Designing a minibinder against a Mesorhizobium PIN domain protein

The target is a PIN domain-containing protein from Mesorhizobium.

Target sequence: MADPLVDNDVVLKVCCYGLDAALITTLAKYGGTPAMLPLARYVVLGRIKRDRSLQSQETALAALERVLKDLGIVEPDEAEIHLAASFEAAAQARNLELDGGESQLLAILISRGLKLLITGDKRAVRAIEELAADKLTCGSIACLEQLIATILAQLGPVVLRQHICAEPAADRALTACFACRSSVIDLASIEEGLRSYIADLRKVASKVLVGANDLSGLVA

Starting binder sequence: SDVTEFLRRILRKAYEQLLEEYDDDDDDDDRERRRRFSERLERLNARTLRRLLRALQRDARDFSNSEAANAYEDKIREIVRRFRRRR

The two are predicted to dock like this:
Amino acid sequence: MADPLVDNDVVLKVCCYGLDAALITTLAKYGGTPAMLPLARYVVLGRIKRDRSLQSQETALAALERVLKDLGIVEPDEAEIHLAASFEAAAQARNLELDGGESQLLAILISRGLKLLITGDKRAVRAIEELAADKLTCGSIACLEQLIATILAQLGPVVLRQHICAEPAADRALTACFACRSSVIDLASIEEGLRSYIADLRKVASKVLVGANDLSGLVA
Amino acid sequence: SDVTEFLRRILRKAYEQLLEEYDDDDDDDDRERRRRFSERLERLNARTLRRLLRALQRDARDFSNSEAANAYEDKIREIVRRFRRRR
């Protein structure tokens, strides 16, 4: 698999959870070094510094500094900027949620024939389905829950839950899936929660969303 | 033109996310800095905006987290001044 693209929200949440090493090792297992946009560092840094709900800003900042050493960089060329601008304009015209970073990553994904974009924004997944499903290989888009399910298989539920529940405000869906207010760890319940969120997203993004509940099937 | 506005939006968003002051109180200085930054971007043509974007992308890994917002702002001033002289 060519290097998977990751958006700002994935990088942000992975850093907030201190899962920077897990992101890199998990994706290396399945096809390469994840890559981000050059300006993503500034966006993620600013969001960490502004987020009053984090339990540990220090953990997130340290994870960001570590992961920046391992993440690849994809810089859009002039044609990709034009394509990104057209996707953003089309999204606005249809009242869909696709921001400039997501538009650039989508343009790069299509233009370079890449295999995977991981996004933490469910609204972006819906927008990509509406705007670009006919331009993408089926199953080219993964959501955060699919990434987390893949990391779960690697780290197991005890270790991963410690990371997720250390930052209960970072992602409400994940906090619910990992039952952060409960003292009992139940792998089957965690997996069912993740599957439920993925299934809901698949209802509106059946063509572009990865068909499996994790990313392990993308190794080829 | 559509590309020009797109470039302004992504540069503006990155700058706005970097502003270090966010708390419960409104920060009039941050709002004024955002306004002035937006006004500066409005005066740049697409070629200069692309060059600014490329220069910021080249430097993206060089800054410490503690320096990033001030370095970003200072870099923008430096690059914009260099590009204005080359018009």
């Amino acid at each position: 698999m060519a290097d998977p693209l990751v958006d700002n929200d994935v990088v942000l949440k992975v850093c907030c959870y201190g899962l920077d090493a897990a992101l890199i090792t998990t994706l290396a297992k399945y096809g390469g070094t994840p890559a981000m946009l050059p300006l993503a560092r500034y966006v993620v840094l600013g969001r960490i510094k502004r987020d009053r709900s984090l339990q540990s800003q220090e953990t997130a900042l340290a994870a960001l500094e570590r992961v920046l050493k391992d993440l690849g960089i994809v810089e859009p060329d002039e044609a990709e900027i034009h394509l990104a601008a057209s996707f953003e304009a089309a999204a606005q015209a249809r009242n869909l949620e696709l921001d400039g970073g997501e538009s650039q990553l989508l343009a790069i994904l299509i233009s370079r024939g890449l295999k995977l974009l991981i996004t933490g924004d469910k609204r972006a997944v819906r927008a990509i389905e509406e705007l670009a499903a006919d331009k993408l290989t089926c199953g080219s888009i993964a959501c955060l829950e699919q990434l987390i399910a893949t990391i779960l298989a690697q780290l197991g539920p005890v270790v991963l839950r410690q990371h997720i529940c250390a930052e209960p405000a970072a992602d409400r869906a994940l906090t619910a899936c990992f039952a952060c207010r409960s003292s009992v760890i139940d792998l089957a319940s965690i997996e069912e929660g993740l599957r439920s969120y993925i299934a809901d997203l698949r209802k509106v993004a059946s063509k572009v969303l990865v068909g499996a509940n994790d990313l392990s099937g993308l190794v080829a | 033109s559509d590309v020009t506005e797109f470039l302004r939006r992504i540069l503006r968003k990155a700058y706005e996310q970097l502003l270090e002051e966010y708390d419960d109180d409104d920060d009039d200085d941050d709002r004024e800095r955002r306004r002035r930054f937006s006004e500066r971007l409005e005066r740049l043509n697409a070629r200069t905006l692309r060059r600014l974007l490329r220069a910021l992308q080249r430097d993206a890994r060089d800054f410490s987290n503690s320096e990033a917002a001030n370095a970003y702002e200072d870099k923008i001033r430096e690059i914009v001044r260099r590009f204005r002289r080359r018009r």

Every structure here is predicted, and every verdict on binding comes from scoring those modelled interfaces rather than from experiment.

Round 1. The binder's Phe6, in helix 1, lies against target Ile81, Ala84, Ala85, Glu88, Gly100, Ser103 and Gln104, while Gln57, in helix 3, rests on target Pro38, Leu39 and Glu75. What does F6L/Q57S do? Prediction: The variant is a poorer predicted binder, with no reliable placement on the target. Both side chains shrink, probably leaving surface uncovered, but either could be responsible. The starting design stays.

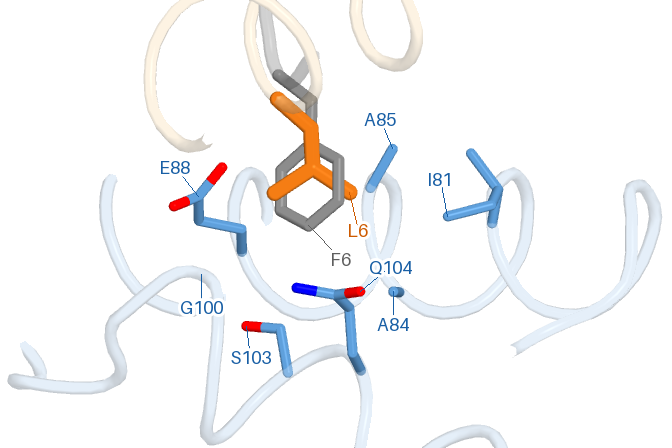
F6L among target residues including Ile81, Ala85, Glu88 and Gln104, with the old side chain gray, the new one orange and the target blue, as in all the close-ups. The close-ups each come from a single predicted structure, whose polar contacts are dashed; a bond that most other predictions lack is treated as absent in the text.

Round 2. Beyond Gln57, the binder's loop residue Asn65 hydrogen-bonds to target Arg41. In helix 4, Tyr72 leans on target Tyr42 and Ala68 has no stable contact. How does Q57I/N65D/A68P/Y72Q fare? Prediction: It is inferior by the score, and the model cannot dock it with confidence. A helix-disrupting proline and the loss of an aromatic contact are both plausible causes. None of these replacements is kept.

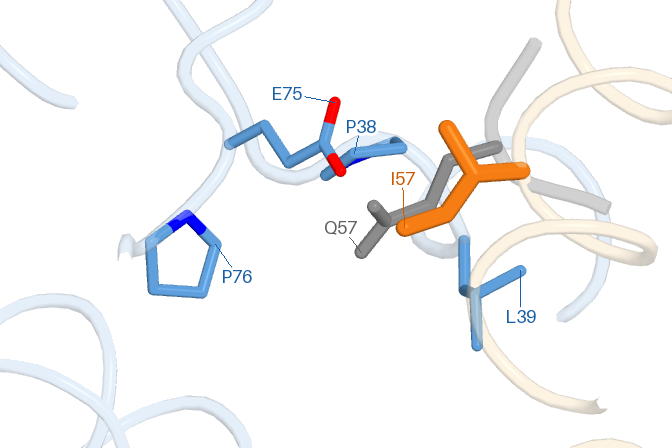
Q57I beside target Pro38, Leu39, Glu75 and Pro76.

Round 3. What if Gln57, on target Pro38, Leu39 and Glu75, changes alone, through Q57N? Prediction: The modelled interface improves, making this the best design so far. Asn57 gives up Leu39, keeps the other contacts and hydrogen-bonds to Glu75. Elsewhere, binder Glu20 gains a salt bridge to target Arg50, and Asn65 loses its bond to Arg41. The shorter amide may simply fit this partly polar spot better.

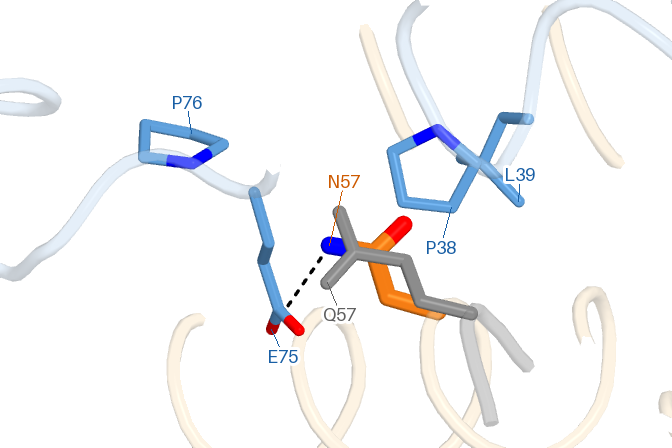
Q57N beside target Pro38, Leu39, Glu75 and Pro76.

Round 4. Binder Leu7 sits against target Ile81, and Ala68 only grazes target Tyr42. What follows from L7G/A68T? Prediction: This variant is far less likely to bind, by the model, which finds no dependable arrangement for the pair. Glycine removes a hydrophobic contact and may loosen helix 1, though threonine could contribute too. Both are dropped.

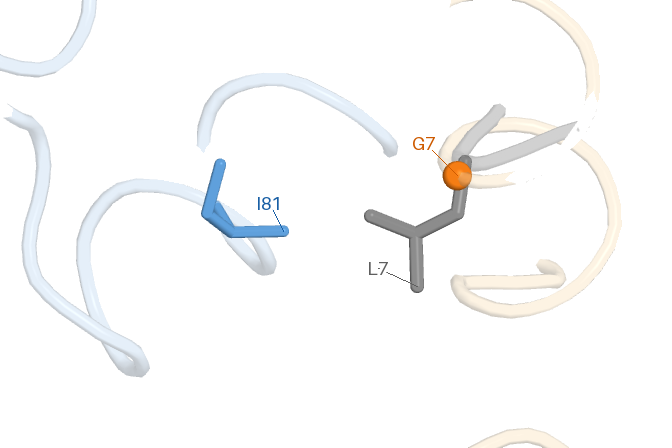
L7G next to target Ile81.

Round 5. Near the binder's N-terminus, Val3 touches target His82. Does V3A make a difference? Prediction: The score is essentially unchanged. Ala3 still reaches His82, suggesting that valine's extra methyl groups add little. Val3 stays.

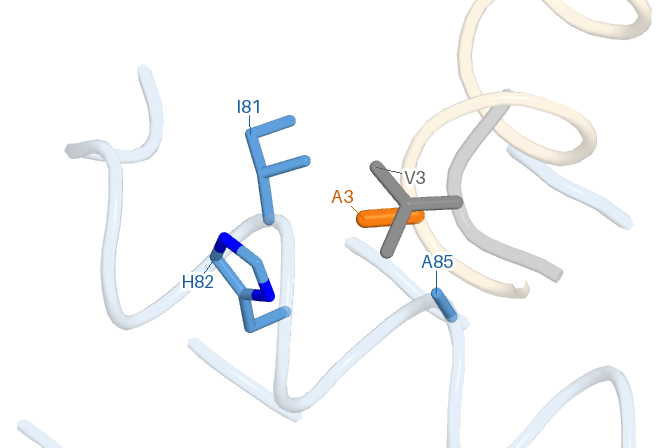
V3A near target Ile81, His82 and Ala85.

Round 6. In binder helix 1, Phe6 covers the patch around target Ala85, Leu18 meets target Tyr42, and Glu21 lies against target Leu45 and Lys49. Loop residue Phe63 skims target Arg41 and Tyr42. What comes of F6D/L18K/E21P/F63M? Prediction: The result is expected to be a much weaker binder, and its position on the target is uncertain. Aspartate would put a negative charge near Glu88, lysine replaces a hydrophobic contact, and proline interrupts a helix. Any of these could do harm, and the set is discarded.

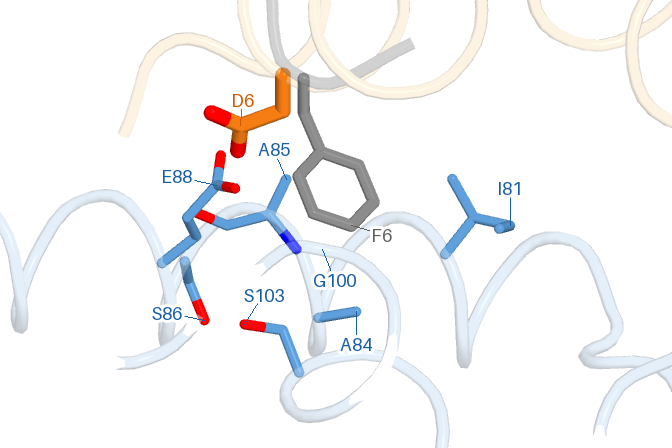
F6D, with the variant laid onto the earlier design's pose, near target Ile81, Ala84, Ala85 and Glu88.

Round 7. Binder Asp59 and Ala68 each make only glancing contact with target Tyr42. How does D59M/A68F compare? Prediction: It is about as likely to bind, by the model, and is not adopted. Phe68 settles against target Leu39 and Tyr42, while Met59 finds no lasting partner. The backbone of binder Ala60 gains a hydrogen bond to Tyr42, but Asn57 loses its bond to Glu75, so gains and losses may cancel.

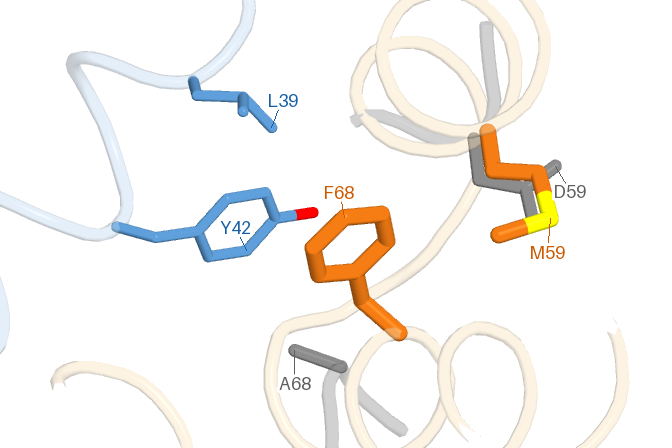
D59M/A68F near target Leu39 and Tyr42.

Round 8. Binder Ile10 contacts target Gln104, and Leu18 contacts target Tyr42. In helix 3, Ala60 nestles against target Pro38 and Tyr42 with a backbone hydrogen bond to Arg41, which Asp62 just brushes. What happens with I10M/L18V/A60E/D62E? Prediction: The modelled interface deteriorates sharply, and no trustworthy pose emerges. Glutamate may be too large where alanine approaches so closely, although the other replacements cannot be cleared. The Q57N design remains in place.

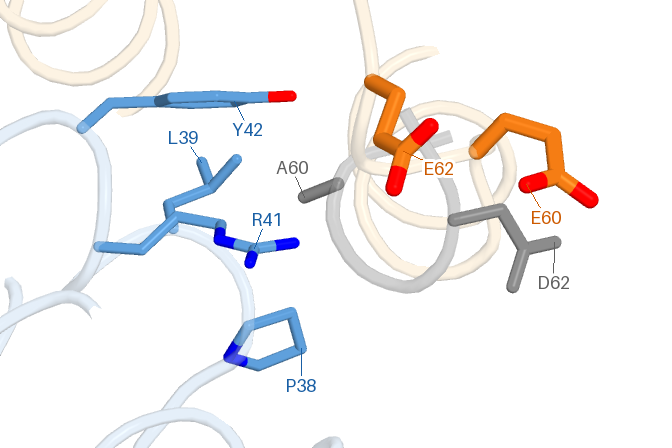
A60E/D62E, with the variant laid onto the earlier design's pose, near target Pro38, Leu39, Arg41 and Tyr42.

Round 9. The binder's Phe63, in the loop after helix 3, makes scant contact with target Arg41 and Tyr42. What is the effect of F63G? Prediction: It gives a better predicted binder and is carried forward. Gly63 hydrogen-bonds to Arg41 through its backbone, and Ala60 now also rests against target Leu39 and Arg41. Phenylalanine can make that backbone bond too, as in the starting design, so the likelier benefit is that a small, flexible residue lets the end of helix 3 sit closer.

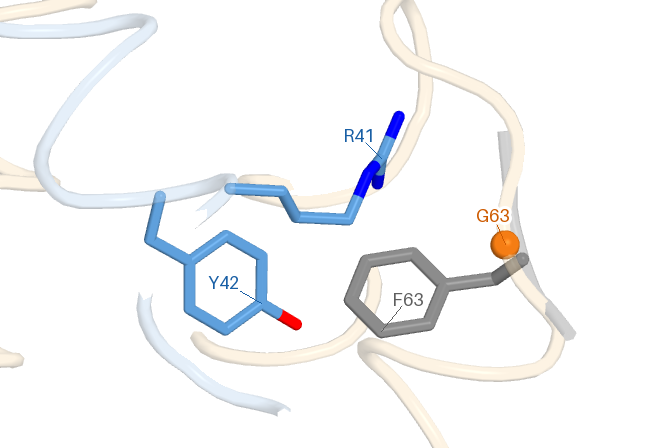
F63G near target Arg41 and Tyr42.

Round 10. The binder's Arg50 forms a salt bridge with target Glu78, Asn57 hydrogen-bonds to target Glu75, and Gly63 and Asn65 both bond to target Arg41. Where does R50Y/N57D/G63F/N65D lead? Prediction: It is far inferior by the score and is set aside. Tyr50 lies on target Asp77, Glu78 and Ile81 and bonds to the Glu78 backbone, but the salt bridge is gone. Asp57 keeps only Pro38, and Asp65 hardly reaches Arg41 or Leu45. Phe63 retains the backbone bond, yet Ala60 loses its packing on Leu39 and Arg41. Despite a new salt bridge from binder Arg54 to Glu75, a more negative binder probably suits this acidic stretch poorly, and undoing F63G may add to the cost.

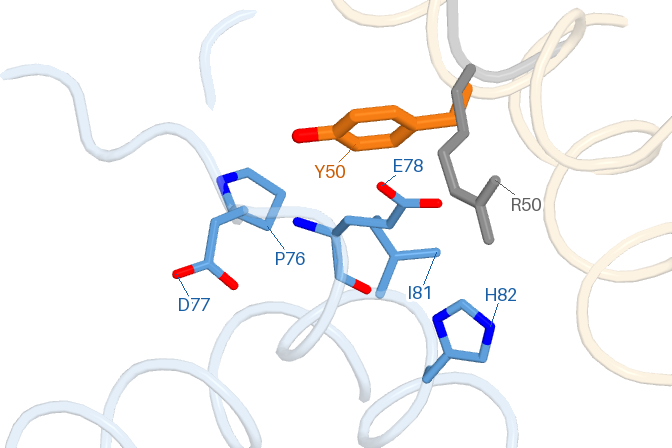
R50Y near target Pro76, Asp77, Glu78, Ile81 and His82.

Round 11. In binder helix 3, Leu53 is only just within reach of target Leu39 and Ile81. What does L53F change? Prediction: The variant is neither a better nor a poorer predicted binder. Phe53 packs against Ile81, and binder Arg54 gains a salt bridge to target Glu78. The contacts do not explain why the score stays level. Leu53 is retained.

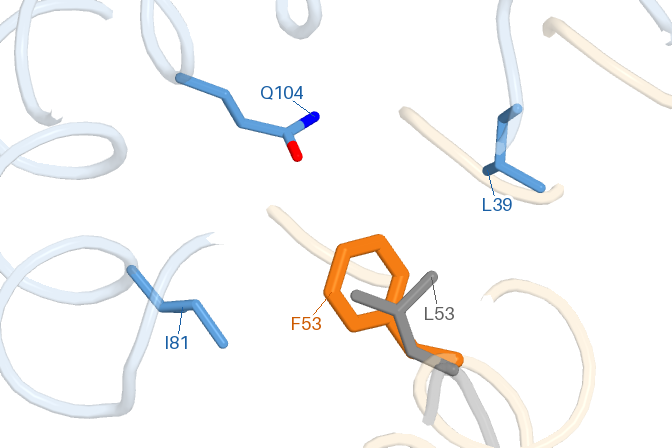
L53F near target Leu39, Ile81 and Gln104.

Round 12. Binder Glu20 pairs with target Arg50, and Arg61 touches target Ile73 while pairing with Glu75. Ser64 grazes target Arg41, and Ala68 has no consistent partner. How does E20Q/R61I/S64H/A68F turn out? Prediction: Expected binding strength is about the same, so nothing is kept. Both salt bridges disappear, along with Ala60's packing on Leu39 and Arg41. Gln20 merely brushes target Lys49, and His64 and Phe68 hold no contact. Ile61 packs on Pro38 and Ile73, which may compensate, or the salt bridges may be worth little.

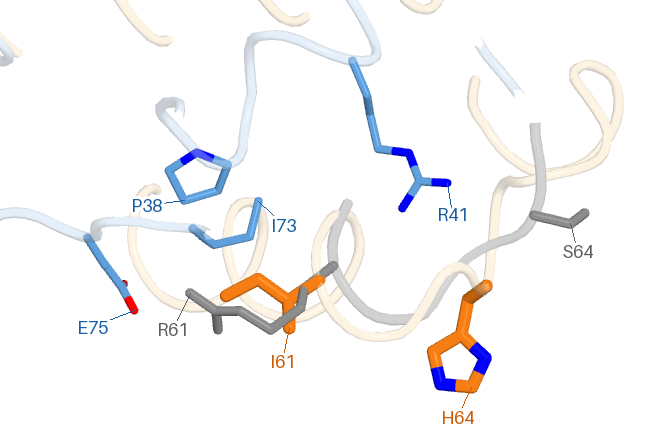
R61I/S64H near target Pro38, Arg41, Ile73 and Glu75.

Round 13. Binder Leu56, in helix 3, rests on target Leu39. Does the isomeric replacement L56I matter? Prediction: The modelled interface holds roughly level. Ile56 scarcely meets Leu39, and Ala60 loses touch with it, suggesting some slack in the packing here. Leu56 stays.

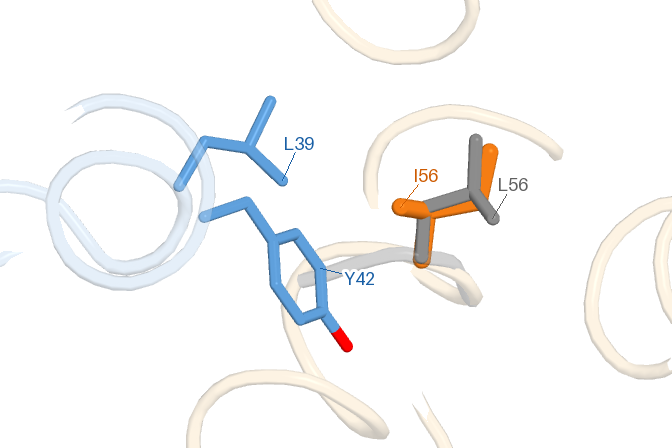
L56I near target Leu39 and Tyr42.

Round 14. Binder Glu21 makes a salt bridge with target Lys49. What happens when E21K reverses its charge? Prediction: The two designs are comparable by the score, and the earlier one stands. Lys21 lies against target Gly46 and Lys49, close to a like charge. Binder Arg50 also loses its bridge to Glu78, and Ala60 its packing on Arg41. Charge at position 21 appears to matter little, perhaps because water screens it.

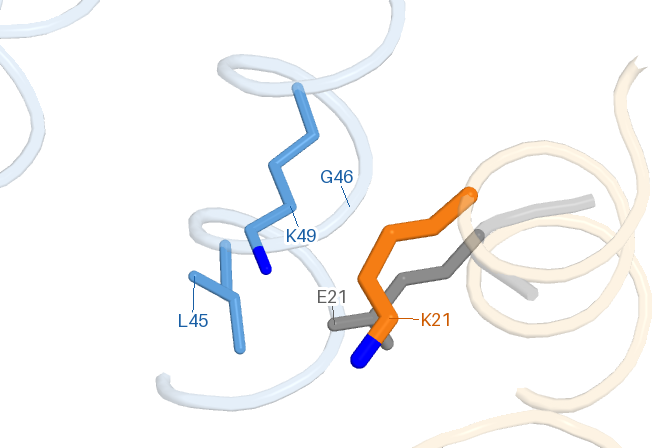
E21K near target Leu45, Gly46 and Lys49.

Round 15. In binder helix 3, Ala46 has no regular contact with the target, and Leu53 lightly touches target Leu39 and Ile81. What does A46L/L53F bring? Prediction: The pair is superior by the score and joins the best design so far. Phe53 again packs on Ile81. Binder Arg54 forms salt bridges with target Glu75 and Glu78 and a hydrogen bond to the Pro76 backbone, while Asn57 loses its bond to Glu75 and Ala60 its packing on Arg41. Since L53F alone was neutral, A46L makes the difference, by itself or together with Phe53. Leu46 has no steady target contact, so it may act by supporting the binder's fold.

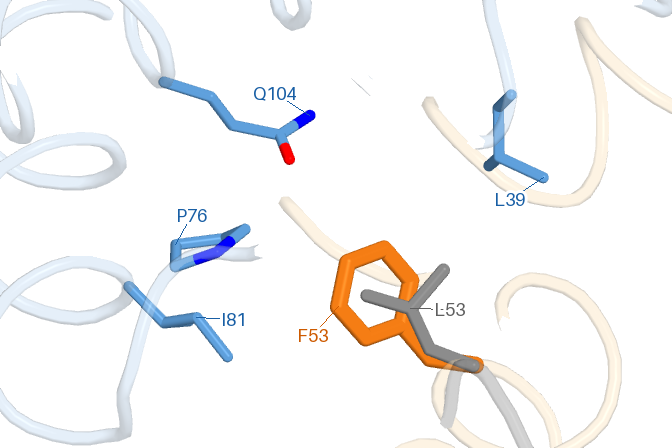
L53F near target Leu39, Pro76, Ile81 and Gln104.

Round 16. Binder Val3 touches target His82, Glu20 now hardly reaches target Arg50, Glu21 pairs with target Lys49, and Leu56 lies on target Leu39 and Tyr42. What is the result of V3T/E20L/E21A/L56M? Prediction: The variant is expected to be a stronger binder, and all four replacements are kept. Thr3 adds a hydrogen bond to His82, and Leu20 packs on target Arg50. Ala21 meets Leu45 and bonds to Lys49 through its backbone, while Met56 only skims its neighbours. Binder Leu7, Ile10 and Tyr22 gain contacts with target Ile81, Gly100 and Leu45, respectively. Arg54 loses its links to Glu75 and Pro76, and binder Asp59 its hydrogen bond to Tyr42. Helix 1 seems to sit more snugly, but no single replacement can be credited.

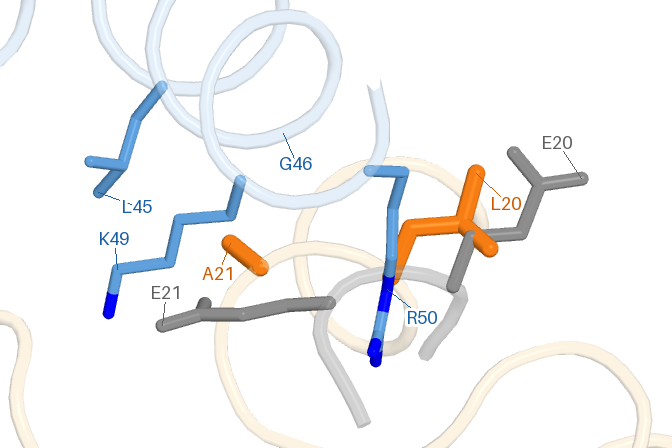
E20L/E21A near target Leu45, Gly46, Lys49 and Arg50.

The best design overall is that of round 16, carrying V3T/E20L/E21A/A46L/L53F/L56M/Q57N/F63G. It is a far better predicted binder than the starting design, and its interface is modelled with confidence.

Final binder sequence: SDTTEFLRRILRKAYEQLLLAYDDDDDDDDRERRRRFSERLERLNLRTLRRLFRAMNRDARDGSNSEAANAYEDKIREIVRRFRRRR

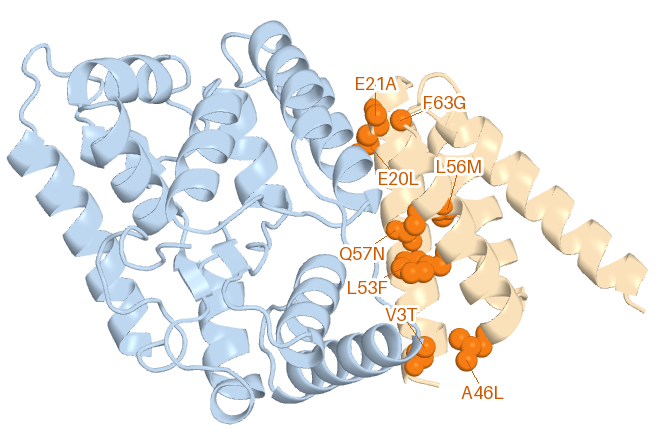
The whole final complex, with the target pale blue, the binder pale orange and the side chains that differ from the start as orange spheres.

What, then, does this target want? The predictions favor a largely hydrophobic face on binder helix 1: aromatic Phe6 on the patch around target Ala85, Leu7 on Ile81, Ile10 on Gly100 and Leu18 on Tyr42. Beside these, binder Arg9 and Lys13 supply positive partners for target Glu88 and Asp99. Uncharged residues suit binder positions 20 and 21, where the salt bridges appear dispensable, and a small side chain suffices at position 3.

On helix 3, the predictions favor positive charge toward target Glu78, supplied by binder Arg50, along with leucine at 46 paired with phenylalanine at 53, and a short, neutral amide at 57. A small residue at 60 and glycine at 63 appear to let the binder lie close to target Pro38, Leu39, Arg41 and Tyr42.

The designs that fare worse in the model replace Phe6 or Leu18, put glycine or proline into helices, enlarge Ala60, or add negative charge facing target Glu75 or Glu88. Each of those changes comes bundled with others, so they are reasons for caution rather than individually established effects.